# Mutating a minibinder against a STAS-like domain protein

The target is a STAS-like domain-containing protein from Lactobacillaceae.

Target sequence: MKKIELSFDSSLRGLVGFSYGKENFKEQVENQVNSNFDEEIEIIFPDNITRIASSFTQGFFNKLISTYGYYDVIKHVTVKTQSDGLTRRVFKGLE

Starting binder sequence: SLGLSPEEMVALLAKASPESRARLRAQIGSANPKDIVQAYLELKNDPEAAEDPEWDREAMRLIEELVREAQ

Folding the sequences together gives this model.
Amino acid sequence: MKKIELSFDSSLRGLVGFSYGKENFKEQVENQVNSNFDEEIEIIFPDNITRIASSFTQGFFNKLISTYGYYDVIKHVTVKTQSDGLTRRVFKGLE
Amino acid sequence: SLGLSPEEMVALLAKASPESRARLRAQIGSANPKDIVQAYLELKNDPEAAEDPEWDREAMRLIEELVREAQ
Repeated sequence: MKKIELSFDSSLRGLVGFSYGKENFKEQVENQVNSNFDEEIEIIFPDNITRIASSFTQGFFNKLISTYGYYDVIKHVTVKTQSDGLTRRVFKGLE
Repeated sequence: SLGLSPEEMVALLAKASPESRARLRAQIGSANPKDIVQAYLELKNDPEAAEDPEWDREAMRLIEELVREAQ
């Protein structure tokens, strides 16, 4: 399992926006996912993030889902946040 | 409360000054008008998702302020 720790400005508490999500995936994740998507990955949000809007989630995972399909993404990708509630809402935002 | 369609809000936020864009980036990470309006609607319509409700209110207040200023 590969762990990818996301980085954001330490003053930022909430993440919103499809375009912002896409940008962050491209800048922080894309180069670490191998082309055959055969490695499980864990995406780790820093503890200062307390809100992740579904728009951010949709943008962030857009390339993975469009490339590999929803079911392969949820099979290979896990998310860690500061709370179980926030983590569940990230996955709910992918549906 | 604003009486505007999402499309009208997008158009108004597209005119945001550099100062307004900096405020949006600092508060919510994005200054893209479509992102902002989509987020505004999500924050407004799903308050139970807020682990920090004060942050949600601050974000919505800023978005509403900037939309009103652009009118």

Every structure and binding outcome described here comes from computational prediction, not from measurement.

## Variant 1: Asp35Ser and Glu51Asn

Together, these mutations are predicted to diminish binding. In the starting binder, Asp35 on helix 3 hydrogen-bonds to the backbone of target Phe18, Ser19 and Tyr20, while Glu51, in a loop, hydrogen-bonds to target Gln82, Ser83 and the Leu86 backbone. Both replacements are shorter and uncharged, and the variant has no reliable pose. Either could be responsible, and neither is kept.

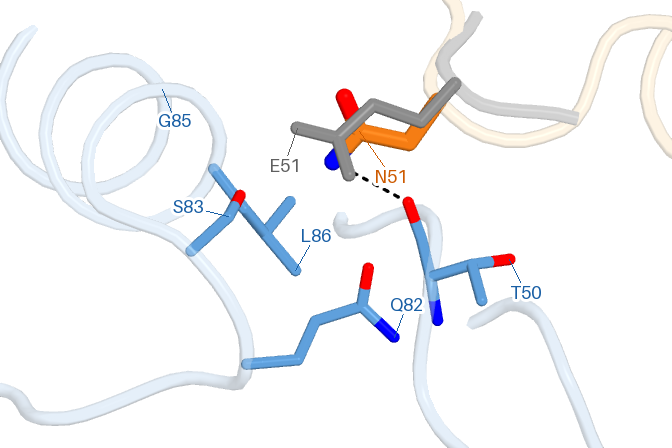
Glu51Asn near target Gln82, Ser83 and Leu86, with the old side chain gray, the new one orange and target residues blue. Throughout, dashed lines are the polar contacts of just the one model drawn; the text goes by what most predictions agree on, which may be fewer bonds.

## Variant 2: Lys44Glu

Predicted binding stays about level with the starting design. Binder position 44 lies on helix 3 and has no persistent target contact as either lysine or glutamate, which probably explains why reversing its charge matters so little. Lys44 stays.

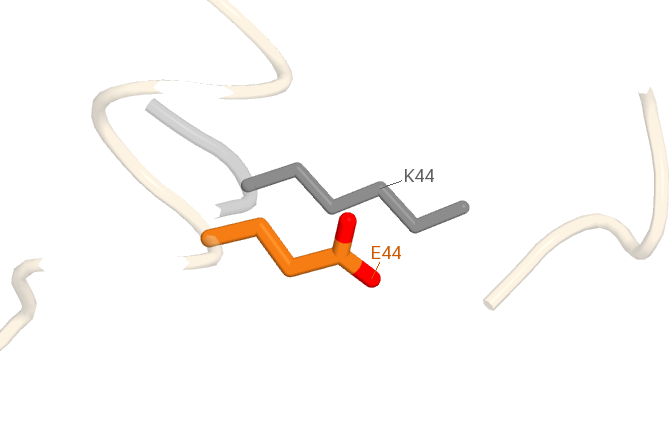
Lys44Glu, with no target residue close enough to draw.

## Variant 3: Leu43Val and Glu58Lys

This pair is predicted to boost binding. On binder helix 3, Val43 rests against target Arg51 as leucine did. On helix 4, Lys58 gives up the salt bridge that glutamate made with target Arg13. Elsewhere, binder Gln38 gains a hydrogen bond to the target's Phe18 backbone and binder Glu42 gains bonds to target Ser55, although binder Trp55 loses touch with Arg51.

A slightly different seating may outweigh the lost salt bridge, but neither mutation can be credited alone. Both carry forward in the best design so far.

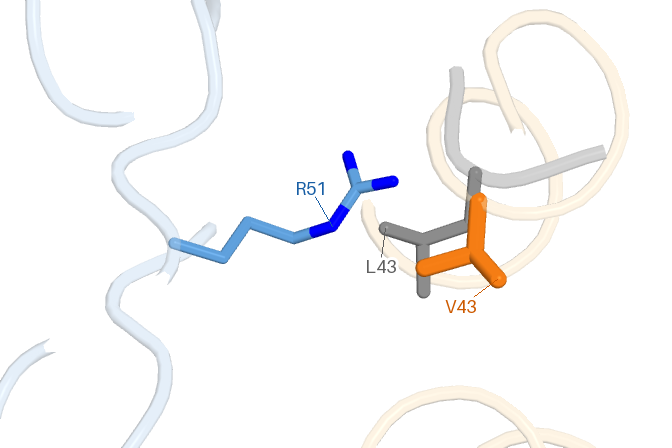
Leu43Val beside target Arg51.

## Variant 4: Asp56Gln

Compared with the best design so far, this mutation is predicted to diminish binding. Asp56, on binder helix 4, forms a salt bridge with target Arg51. Glutamine is longer and neutral, and no dependable pose emerges with it. The charge pair likely helps hold this helix in place, so Asp56 is retained.

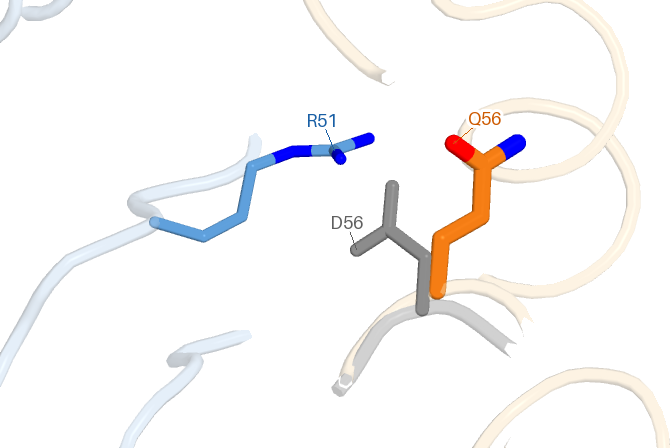
Asp56Gln beside target Arg51.

## Variant 5: Trp55Asn and Asp56Trp

Predicted binding falls sharply. Binder Trp55 lays its broad ring against target Arg13 and Gly14, a surface that small, polar asparagine is poorly suited to cover. Next door, tryptophan replaces the acid that pairs with target Arg51. The complex can no longer be modelled with confidence, and the two effects cannot be separated. Both mutations are dropped.

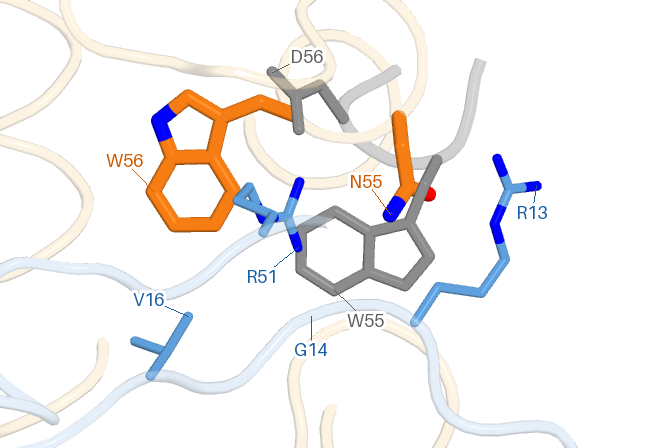
Trp55Asn and Asp56Trp near target Arg13, Gly14, Val16 and Arg51.

## Variant 6: Ile28Phe

This mutation is predicted to boost binding greatly. In the best design so far, Ile28 on binder helix 2 only grazes target Leu12, Gly14 and Val16. Phenylalanine packs against Val16, and the two residues' backbones form a hydrogen bond. Binder Ser30 also gains a bond to the Val16 backbone, while binder Asp35 trades its contacts with target Ser19 and Tyr20 for packing against Ser55.

The larger nonpolar ring appears to settle the binder against this target loop so that backbone groups can pair. Phe28 joins the best design so far.

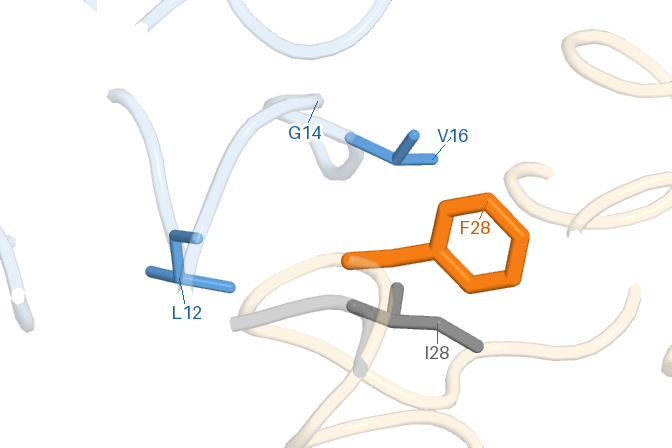
Ile28Phe beside target Leu12, Gly14 and Val16.

## Variant 7: Ala26Lys and Glu51Gly

A large loss of binding is predicted. Position 26, on binder helix 2, only brushes target Ser11 and Leu12 with either side chain. Glycine at binder position 51, however, forfeits glutamate's packing against target Thr50 and Leu86 and its hydrogen bond to Ser83. The bonds from binder Phe28 and Ser30 to the target's Val16 backbone also vanish.

The contacts make Glu51Gly the likelier cause, though it is not tested alone. Neither mutation is kept.

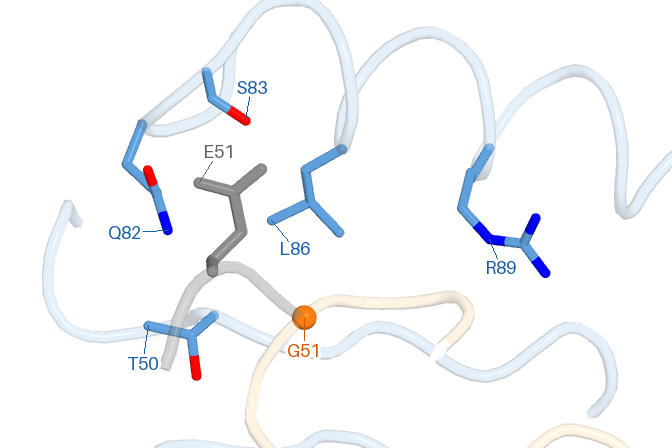
Glu51Gly near target Thr50, Gln82, Ser83, Leu86 and Arg89.

## Variant 8: Val43Ile

The added methyl group is predicted to boost binding. Both residues at binder position 43 lean on target Arg51, and binder Gln38 loses a hydrogen bond to target Ser54, so the contacts do not account for the gain. Isoleucine may cover the nonpolar stem of the arginine better, and it generally suits helices better than valine. Ile43 becomes part of the best design so far.

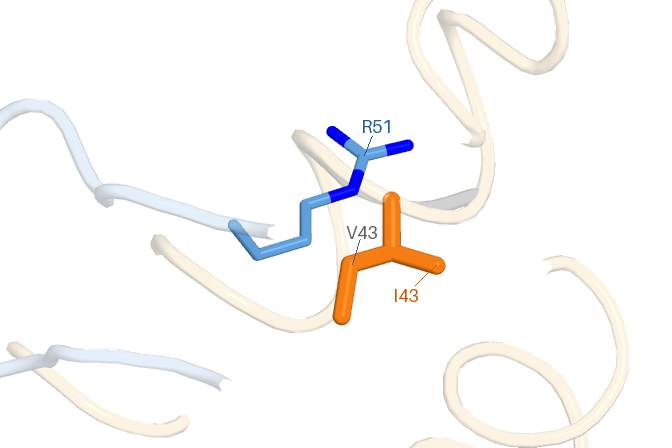
Val43Ile beside target Arg51.

## Variant 9: Phe28Ile and Gly29Ile

These mutations are predicted to diminish binding severely. The first removes the binder ring that sits against target Val16. The second puts a branched side chain on a loop glycine that lies close to target Leu12 and Tyr20. No trustworthy pose results.

Earlier designs dock with Ile28, so crowding or backbone strain at position 29 may add to the damage. Phe28 and Gly29 remain.

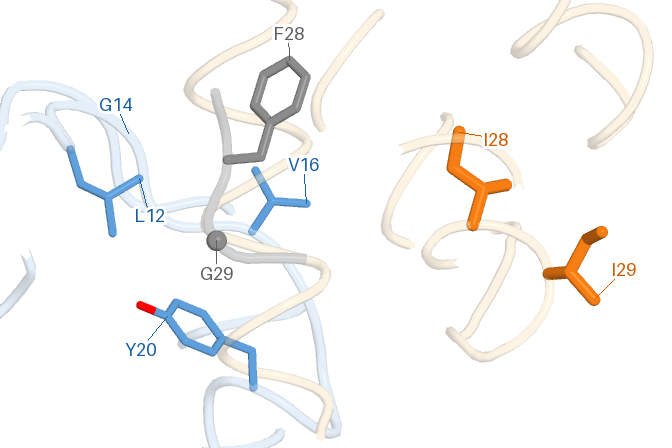
Phe28Ile and Gly29Ile near target Leu12, Gly14, Val16 and Tyr20, with the variant laid onto the earlier design's pose.

## Variant 10: Asp46Glu

Binding is predicted to weaken greatly. From the binder loop after helix 3, Asp46 makes a salt bridge with target Arg89 and uses its backbone to hydrogen-bond to target Arg51. Glutamate only skims these residues and Lys92, and binder Ser30 loses its contacts with target Val16 and Tyr20. Since the charge is unchanged, the extra length probably spoils the geometry. Asp46 stays.

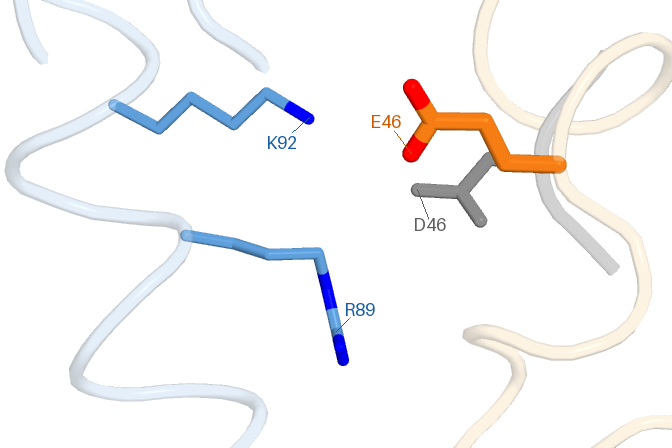
Asp46Glu near target Arg89 and Lys92.

## Variant 11: Phe28His

Histidine here is predicted to diminish binding substantially. It preserves both the packing and the backbone hydrogen bond with target Val16, but nearby binder Ser30 loses its hold on target Val16 and Tyr20. Taken with the isoleucine result, this suggests that position 28 needs a side chain that is both large and nonpolar. Phe28 is retained.

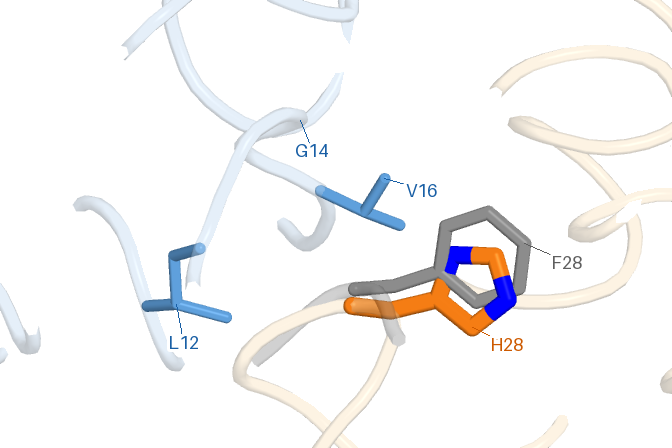
Phe28His beside target Leu12, Gly14 and Val16.

## Variant 12: Glu42Asn

The prediction is a steep drop in binding. Glu42, on binder helix 3, hydrogen-bonds to the side chain and backbone of target Ser54. Asparagine still finds partners, bonding to target Ser54 and Ser55, touching Ala53 and reaching Arg51 through its own backbone. Yet binder Phe28 and Ser30 lose their bonds to the target's Val16 backbone.

The shorter, neutral side chain may make its local contacts at the cost of the wider fit. The mutation is discarded.

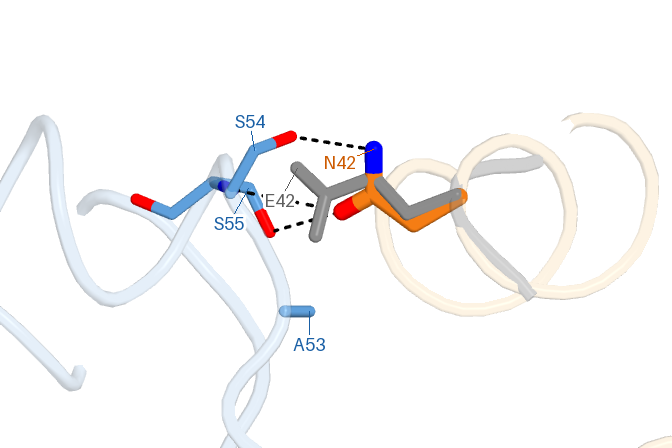
Glu42Asn near target Ala53, Ser54 and Ser55, with the old binder laid onto the new pose.

## Variant 13: Glu42Pro

Proline is predicted to diminish binding heavily. It makes no lasting target contact, so the hydrogen bonds to target Ser54 disappear, and the binder's bonds to the Val16 backbone are again lost. Proline may also distort helix 3. Both replacements at binder position 42 remove a long acidic side chain, which suggests that its reach and charge matter. Glu42 stays.

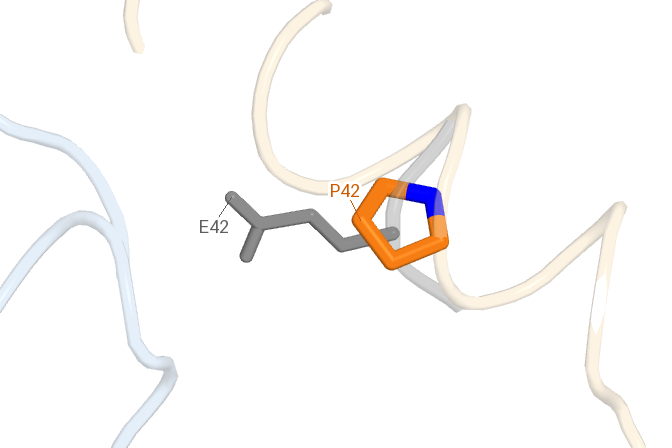
Glu42Pro, with the old binder laid onto the new pose and no target residue close enough to draw.

## Variant 14: Ser30Lys

Predicted binding is much weaker. Ser30, in the binder loop after helix 2, hydrogen-bonds to the target's Val16 backbone and nestles against Tyr20. Lysine instead reaches out to form a salt bridge with target Glu23. Binder Ala31 now touches Val16, but Phe28 loses its backbone bond there. An exposed charge pair seems a poor trade for these close hydrogen bonds, and Ser30 is kept.

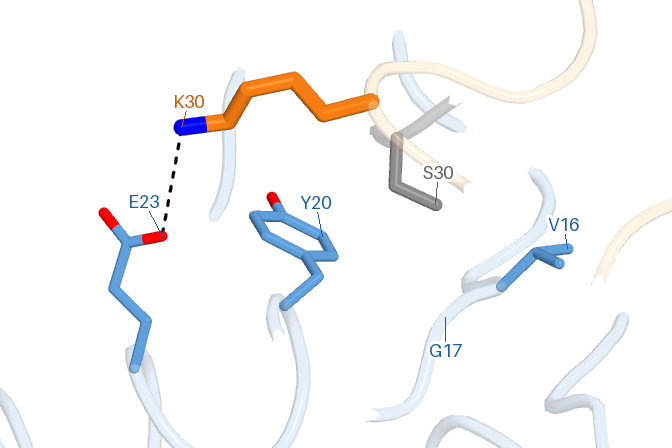
Ser30Lys near target Val16, Gly17, Tyr20 and Glu23.

## Variant 15: Ala50Asn and Asp56Glu

This combination is predicted to diminish binding markedly. Ala50, in a binder loop, has only a glancing contact with target Arg51, and asparagine has no stable one. Binder Glu56 keeps aspartate's charge but loses both its packing and its salt bridge with Arg51.

As with glutamine, a longer side chain at position 56 may fit poorly, although Ala50Asn could share the blame. Neither mutation carries forward.

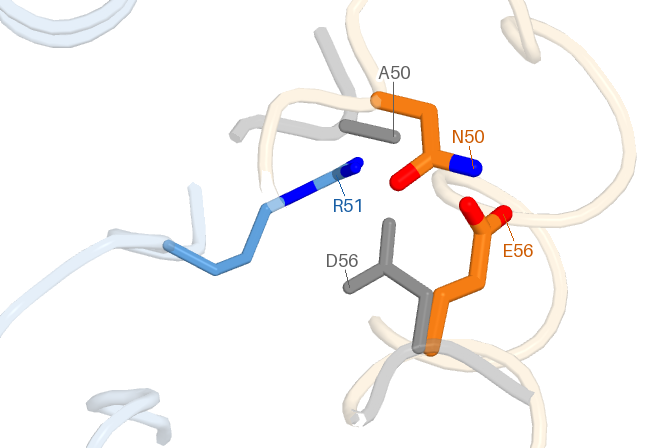
Asp56Glu and Ala50Asn beside target Arg51.

## Variant 16: Asp35Phe and Glu48Arg

A major loss of binding is predicted. Binder Asp35 fits against target Gly17 and Ser55 and hydrogen-bonds to the Phe18 backbone, which a bulky phenyl ring cannot do. Glu48, in a binder loop, has no sustained target contact, though arginine there adds positive charge to a binder that faces several target arginines. The variant's pose is too uncertain to interpret. Asp35Phe is the more obvious suspect but is not isolated, and both mutations are dropped.

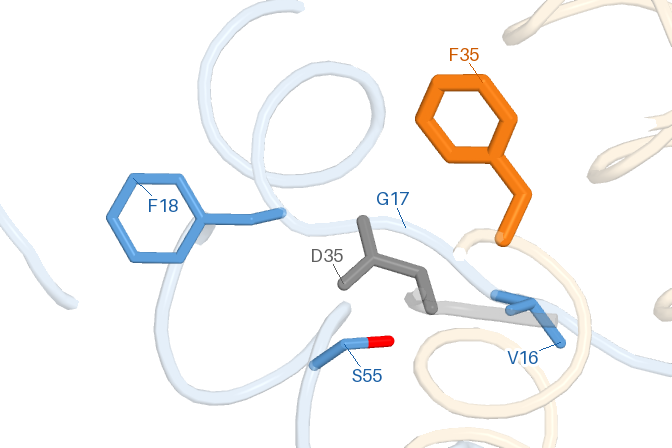
Asp35Phe near target Val16, Gly17, Phe18 and Ser55, with the variant laid onto the earlier design's pose.

## What this target wants from a binder

The best design overall is variant 8, which differs from the start by Ile28Phe, Leu43Ile and Glu58Lys. It is predicted to bind far better than the starting design, with a confidently modelled interface.

Final binder sequence: SLGLSPEEMVALLAKASPESRARLRAQFGSANPKDIVQAYLEIKNDPEAAEDPEWDRKAMRLIEELVREAQ

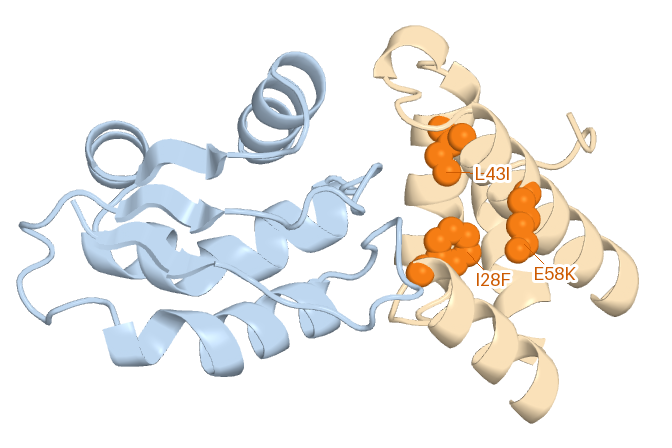
The final complex, with the target pale blue, the binder pale orange and the side chains that differ from the start as orange spheres.

At the target's Val16 loop, the predictions favor a large nonpolar ring at binder position 28 and a small hydrogen-bonding serine at 30. Along binder helix 3, they favor Glu42 against target Ser54 and isoleucine over valine at 43, against target Arg51.

The target's arginines are met by short acids, with binder Asp46 pairing with Arg89, Asp56 with Arg51 and Asp52 with Arg13, though Asp52 is never varied. Binder Asp35 at the target's Phe18 backbone, Glu51 at Ser83 and Trp55 over Arg13 and Gly14 also look worth keeping, on the weaker evidence of paired mutations. Binder position 44 tolerates a charge reversal, and the salt bridge from position 58 appears dispensable.

The predictions argue against lengthening the aspartates at binder positions 46 and 56, placing a polar ring at 28, or putting asparagine or proline at 42. They also disfavor gaining a local contact at the expense of the hydrogen bonds to the target's Val16 backbone.